# Tuning an antibody Fv against the H15 domain of histone H1.3

The starting design is an antibody Fv set against the H15 domain of histone H1.3 from Caenorhabditis elegans. Every structure and binding effect described here comes from computation, and none has been measured. Residues are numbered sequentially along each chain.

Target: AHPPYINMVTAAINGLKERKGSSKIAILKYITKNYNVGDQIIKINARLRDTLNKGVVSKALVQSVGTGASGRFRVTE

Starting design: VH: QVQLQQSGPRLVRPSQTLSLTCAISGDSITAKYVSWSWIRQSPSRGLEWLGRTHYSGTWKNYYAVSVKSRITVNPDTSRNQFTLQLNSVTPEDTALYYCARLVIYIDRIGLLDYWGQGTLVTVSS VL: QSALTQPASVSGSPGQSITISCTGTSSDVISSYDVSWYQQHPDKAPKVLLYDDSTRPSGVSSRFSGSKSGNTASLTISGLQAEDQADYHCSSLLSPDRYVFGGGTKLTVL

Modelled complex:
């Protein structure tokens, strides 16, 4: 079992502590290492990307914009 | 170095079965975290993924809805190759066919990193 | 109809930057899946330019960059060169049995 994906994403971002935010790959690696999410990586990745999209839309997360910084996520302050 | 070498007939009559082979060198067909795909390209539909076979202790096949009733992708571990069988072809199946390796590893999910040379198959009476 | 929409063509002059878009249709949420980009010269198989939205494999020029915002992924080619004239395809693995490509974009270098 595992917590809701938004909670795991938040924990990953806070645990990785990357100044410019965390990439989806870094968050995915953190989640698969630290939580029991199963072994169906295509499904896990799809749920993670859906969670990230919804988090940005809801403003629980902030996604970086622009070349080189795109695809990095931070928790909204 | 991974290489994918395609073979098979280039002319197929309507209602018959299109059959192509993709031979793999530099990797094993049972390699972990990859799957073996067929893709076709035509002017009217562009690139179209058809299906894949994947080994993870057992063989699993996944097929695009548009061809699911007619397609089979068969692995052959002894020859390190996989085949496409597409039944009941019509002229709409005329296309340039590719095999490709699909990566499903955590940091590059969905990458088609190695492609065969392509085989133009014409379906015509 | 493709789940990913690309412009049919774009053009630019040598040295310029151009951007090619890849937008999910209402039936697909591109922001939920990784986007890959492929370059295809005439009579050749596609070749990987980018995966996971913006990651370049070894050997791909840093002139190629990727970004994603909402339901649109973008490929940017800076310092446009004559050899960049090719077709460009975006793609995404949406589920175990659904891999989709955009319609492709023909880049003409003037």

The Fv sits on a mostly helical surface. From CDR-H3, heavy I106 lies against target L28, K29 and I41, while heavy I104, D107 and I109 meet target I42, I25 and N45, respectively. Light L93 and P96 also touch target I42, and light Y33 covers target A46. Light D34, D52 and D53 gather around target R49 and form salt bridges with it.

Each step mutates the baseline, the best design so far.

## 1. Light D34->Q

Light D34->Q, in CDR-L1, is predicted to be damaging. The aspartate forms salt bridges with target K24 and R49 and a hydrogen bond to target N45. Glutamine can hydrogen-bond but has no charge, and the mutant cannot be placed reliably. The charge probably matters, and the aspartate stays.

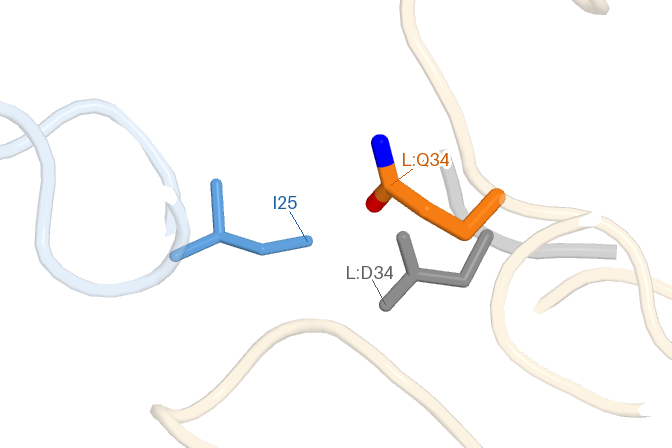
Light D34->Q near target I25, with the old binder laid onto the new pose, the old side chain gray, the new one orange and target residues blue. Each close-up shows one of several predicted models, with close polar atoms joined by dashes; the text follows the consensus of the predictions, so the two can differ.

## 2. Light D52->Q

With light D52->Q, in CDR-L2, computed binding goes down. The aspartate rests against target I25 and pairs with target R49, whereas the mutant's binding position is uncertain. This basic patch again appears to prefer an acid to an amide, so the baseline stands.

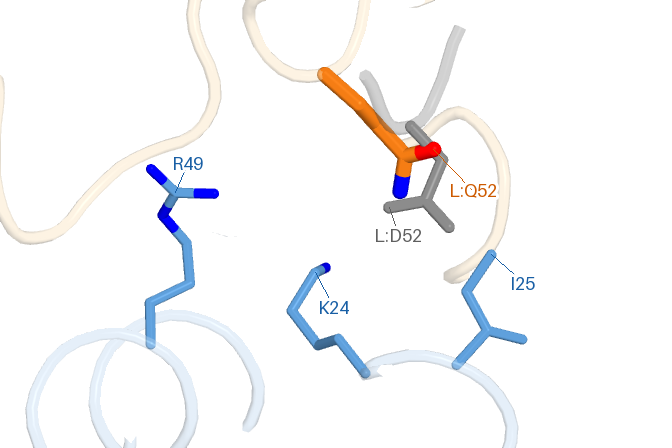
Light D52->Q with target K24, I25 and R49.

## 3. Heavy I109->L / light S31->R

The double mutant heavy I109->L / light S31->R is predicted to bind far better and becomes the baseline. In CDR-H3, isoleucine meets only target N45, but leucine also reaches the hydrophobic target I41 and I42. In CDR-L1, serine grazes target R49 and N53, while the longer arginine lies against N53.

Nearby, light Y33 gains contact with target I42 as heavy I104 loses it, and light S32 trades target R49 for A46. Fuller packing is a plausible explanation, but neither mutation can be credited alone.

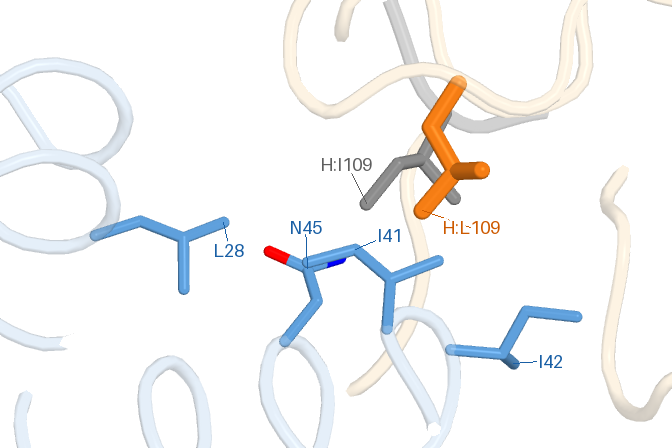
Heavy I109->L with target L28, I41, I42 and N45.

## 4. Light S32->Q

Light S32->Q, in CDR-L1, makes the modelled interaction weaker and is dropped. Glutamine keeps serine's contact with target A46 and extends to target D50, while light R31 gains a backbone hydrogen bond to target N53. These added contacts do not explain the decline.

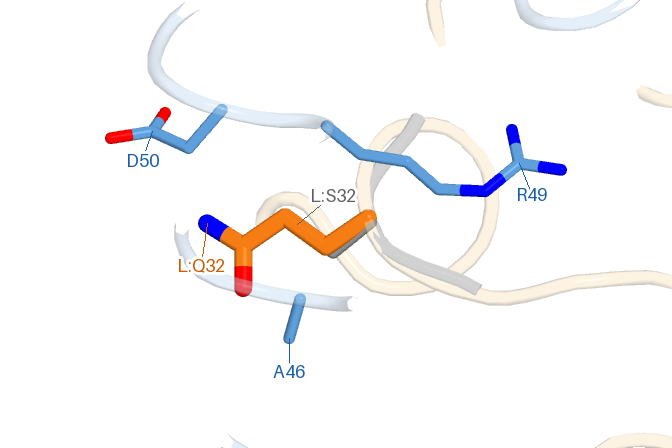
Light S32->Q with target A46, R49 and D50.

## 5. Heavy D107->I / light R31->D

After heavy D107->I / light R31->D, the modelled interface deteriorates sharply. In the baseline, heavy D107 only brushes target I25, and light R31 lies against target N53. The mutant, which loses an acid from CDR-H3 and reverses a charge in CDR-L1, has no dependable placement. Either mutation could be responsible, and neither is kept.

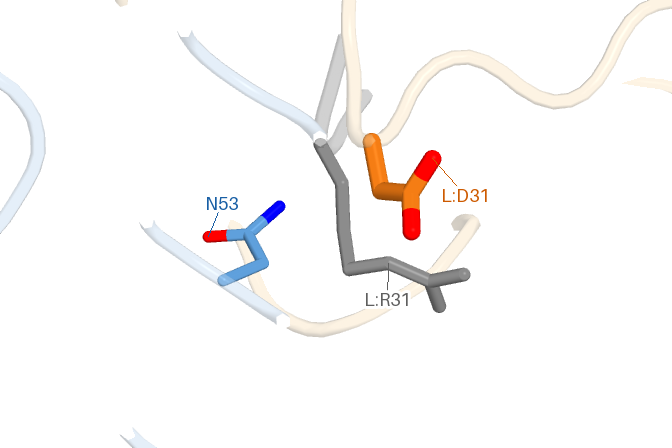
Light R31->D with target N53.

## 6. Light Y33->Q

Light Y33->Q, in CDR-L1, is predicted to be highly damaging. Tyrosine covers target I42 and A46, whereas glutamine only skims target A46 and R49. The neighbouring light R31 and S32 also lose their packing. A broad ring probably suits this nonpolar patch better than a flexible amide does, and the tyrosine stays.

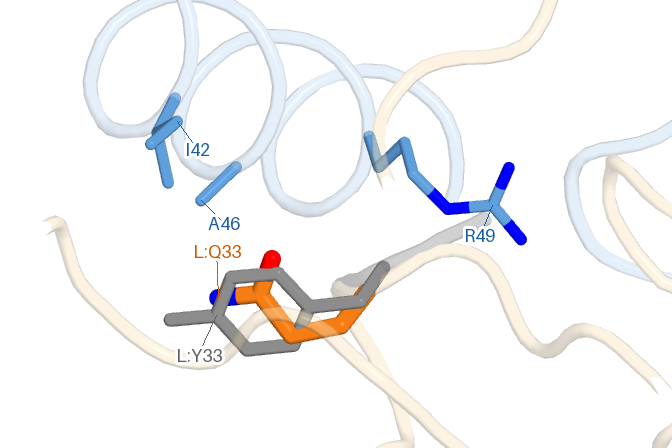
Light Y33->Q with target I42, A46 and R49.

## 7. Light S32->V

Computed binding goes down with light S32->V, so serine remains. Valine adds target D50 to the existing contact with A46, and light R31 forms a salt bridge with that aspartate. However, light Y33 leaves target I42, and light K68, in the framework, loses a backbone hydrogen bond to target T67. The losses may outweigh the gains.

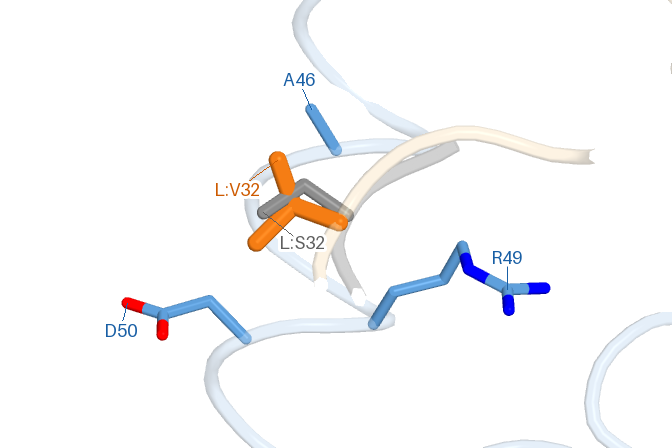
Light S32->V with target A46, R49 and D50.

## 8. Heavy D107->L

The mutant heavy D107->L is predicted to bind far worse and is discarded. The aspartate makes only glancing contact with target I25, yet the leucine variant cannot be positioned with confidence. So slight a contact does not explain the result, though an acid may suit the lysine-rich surface nearby. This position alone could also account for step 5.

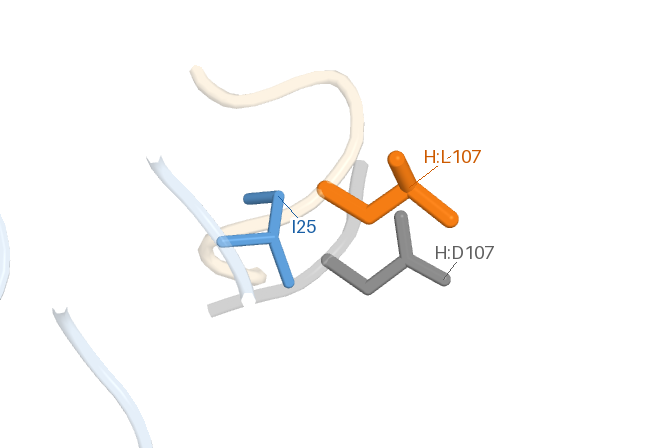
Heavy D107->L with target I25.

## 9. Light S32->L

Light S32->L is predicted to be advantageous and joins the baseline. Leucine touches target D50 as well as A46, and light R31 exchanges its packing against target N53 for a salt bridge with D50.

Glutamine and valine reach the same residues, and valine also brings the salt bridge, so these contacts alone cannot explain the gain. Leucine's shape may supply nonpolar surface without pulling light Y33 off target I42.

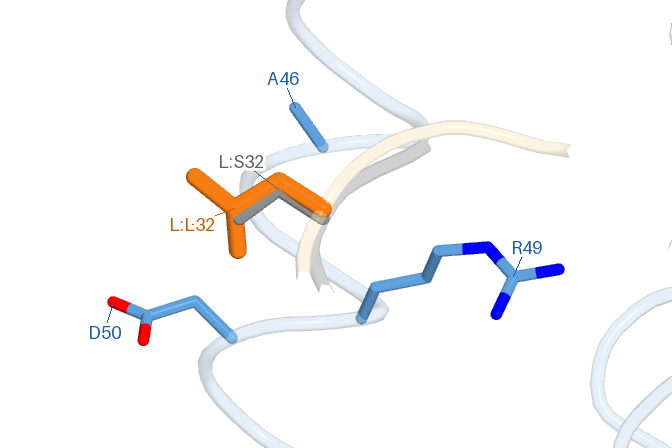
Light S32->L with target A46, R49 and D50.

## 10. Heavy Y105->G

With heavy Y105->G, in CDR-H3, the modelled interface improves slightly, and the mutation is carried forward. Tyrosine hardly reaches target K29, and glycine makes no lasting contact. Light K68 also loses its hydrogen bond to target T67. The contacts do not account for the small gain, which might reflect glycine's greater backbone freedom.

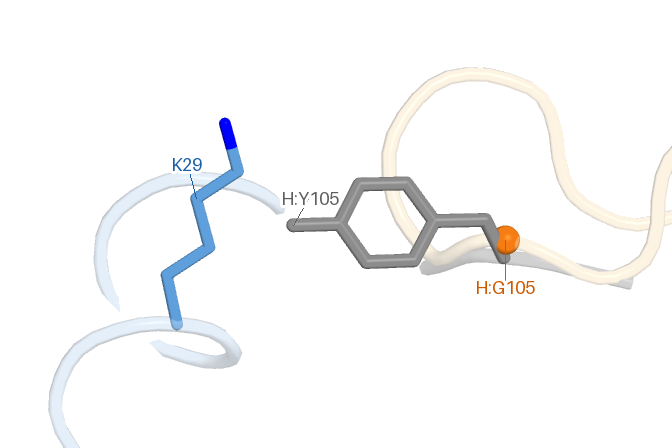
Heavy Y105->G with target K29.

## 11. Heavy I106->W

The modelled interaction gets weaker with heavy I106->W. Isoleucine fits among target L28, K29, T32 and I41. Tryptophan keeps L28 and K29 but trades the others for target K33. Salt bridges that the baseline now shows, from heavy D107 to target K29 and from light R31 to target D50, also disappear. The ring seems too bulky here, and isoleucine stays.

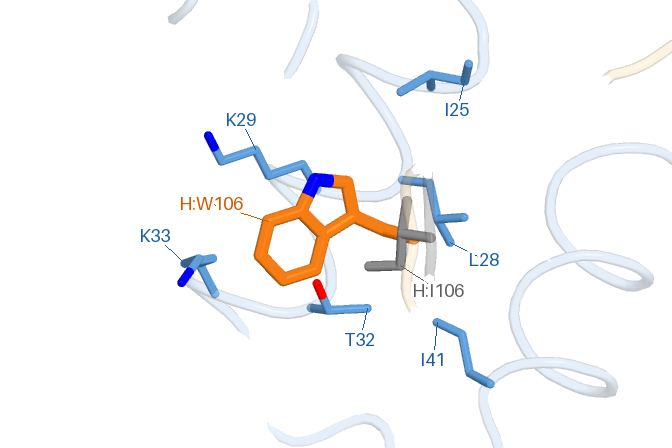
Heavy I106->W with target I25, L28, K29, T32, K33 and I41.

## 12. Light R31->K

Light R31->K is predicted to be tolerated, with about the same computed binding, and the baseline keeps arginine. Arginine forms a salt bridge with target D50 and a backbone hydrogen bond to target N53, while lysine merely brushes target R49, N53 and A69. Those particular bonds therefore seem to contribute little.

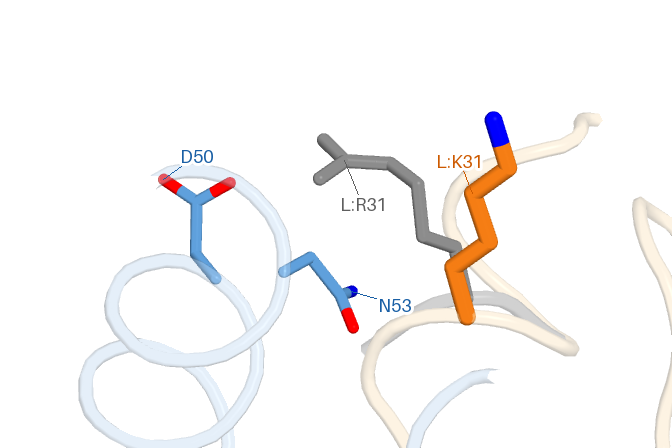
Light R31->K with target D50 and N53.

## 13. Light D53->E

Computed binding holds steady with light D53->E, in CDR-L2, and the baseline is unchanged. Glutamate preserves the salt bridge to target R49, although light L32 loses some packing and light R31 parts from target D50. Either length of acid appears to serve at this position.

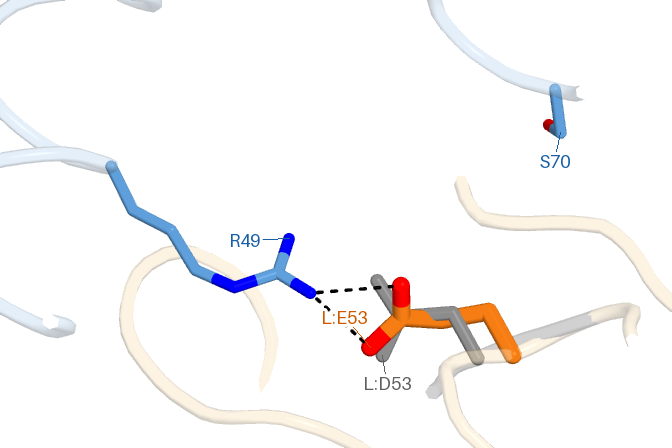
Light D53->E with target R49 and S70.

## 14. Light Y33->Q

On the current baseline, light Y33->Q sends computed binding steeply down and is rejected. Tyrosine's contacts with target I42 and A46 give way to glutamine's with target K24 and R49. The Fv shifts on the target, and heavy L109 loses target I41 and I42. Together with step 6, this suggests that the ring helps seat the surrounding interface.

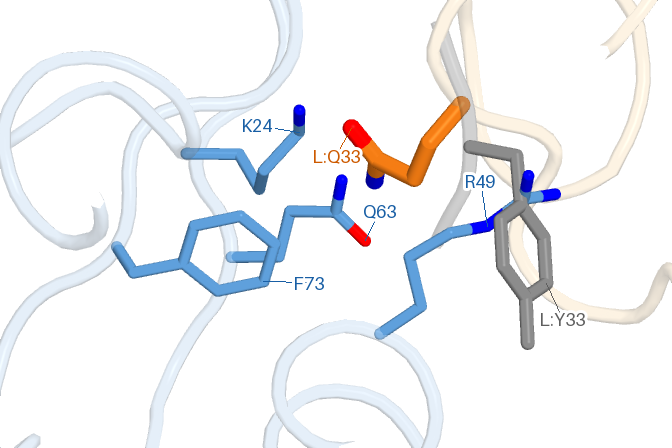
Light Y33->Q with target K24, R49, Q63 and F73, the old binder laid onto the new pose.

## 15. Light L32->V

The mutant light L32->V is predicted to bind worse. In this baseline, leucine spans target A46, R49 and D50. The shorter valine misses R49, and heavy L109 loses target I41. New hydrogen bonds from light D53 to target S70 and from light K68 to target T67 apparently fail to compensate, and leucine stays.

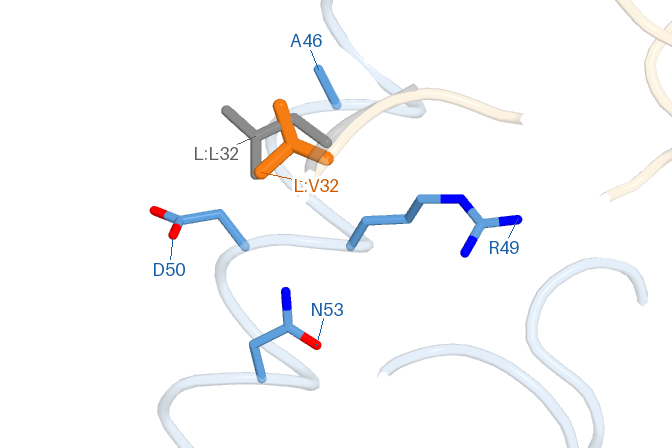
Light L32->V with target A46, R49, D50 and N53.

## 16. Heavy D107->Y / light L93->D

Heavy D107->Y / light L93->D is predicted to be severely damaging and is not kept. It removes the acid paired with target K29 and puts a charge in CDR-L3, where leucine lies against target I42. No trustworthy arrangement of the complex emerges. Both mutations look chemically unfavourable, but their effects cannot be separated.

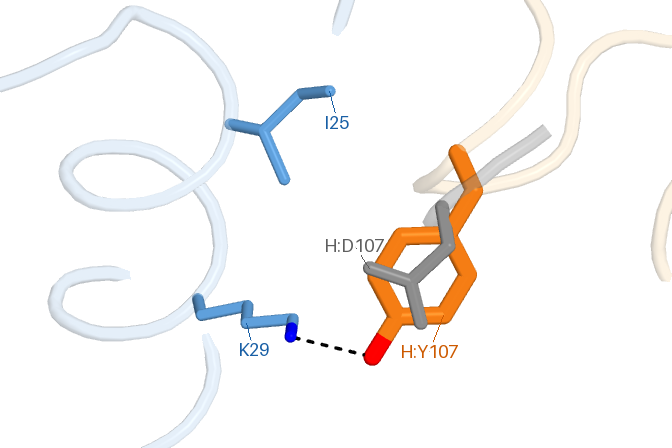
Heavy D107->Y with target I25 and K29.

## 17. Light L32->Y

With light L32->Y, the modelled interface deteriorates, and the baseline stands. Tyrosine keeps target A46 and D50 but loses R49, and light R31 comes close to the like-charged target K54. The hydrogen bonds seen in step 15 return, again without offsetting the decline. Fit seems to matter more here than size alone.

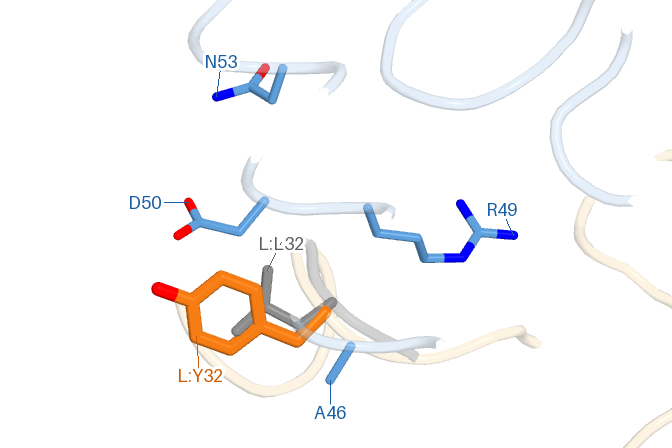
Light L32->Y with target A46, R49, D50 and N53.

## The final design

The best design is the baseline reached in step 10. It carries heavy Y105->G / heavy I109->L / light S31->R / light S32->L and is predicted to bind far better than the start, with a confidently modelled interface.

Final design: VH: QVQLQQSGPRLVRPSQTLSLTCAISGDSITAKYVSWSWIRQSPSRGLEWLGRTHYSGTWKNYYAVSVKSRITVNPDTSRNQFTLQLNSVTPEDTALYYCARLVIGIDRLGLLDYWGQGTLVTVSS VL: QSALTQPASVSGSPGQSITISCTGTSSDVIRLYDVSWYQQHPDKAPKVLLYDDSTRPSGVSSRFSGSKSGNTASLTISGLQAEDQADYHCSSLLSPDRYVFGGGTKLTVL

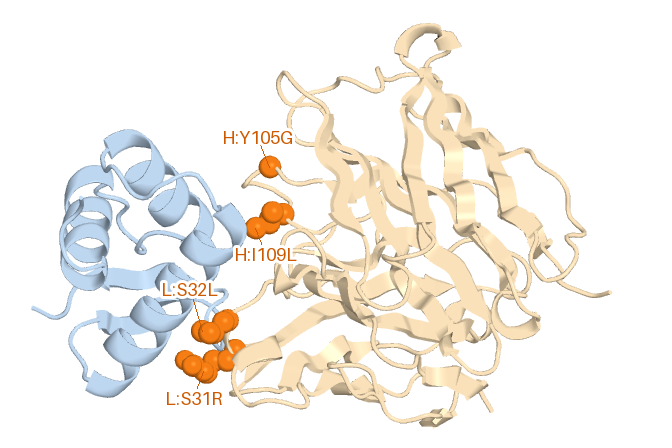
The whole final complex, with the target pale blue, the binder pale orange and the side chains that differ from the start as orange spheres.

## What this target wants

The predictions favour acids facing the target's basic residues. Light D34 and D52 pair with target K24 and R49, light position 53 accepts aspartate or glutamate, and heavy D107 pairs with target K29.

They also favour well-fitted hydrophobic side chains along the helices: the ring of light Y33 over target I42 and A46, light L32 across target A46, R49 and D50, and heavy I106 among target L28, K29, T32 and I41. Heavy L109, light L93 and light P96 complete the cover of target I42, although none is tested alone. Arginine and lysine fare alike at light position 31, and glycine is slightly preferred to tyrosine at heavy position 105.

The predictions argue against neutralising light D34 or D52, making heavy D107 hydrophobic, replacing the ring of light Y33 with an amide, or enlarging heavy I106 to tryptophan. At light position 32, they place serine, glutamine, valine and tyrosine all below leucine.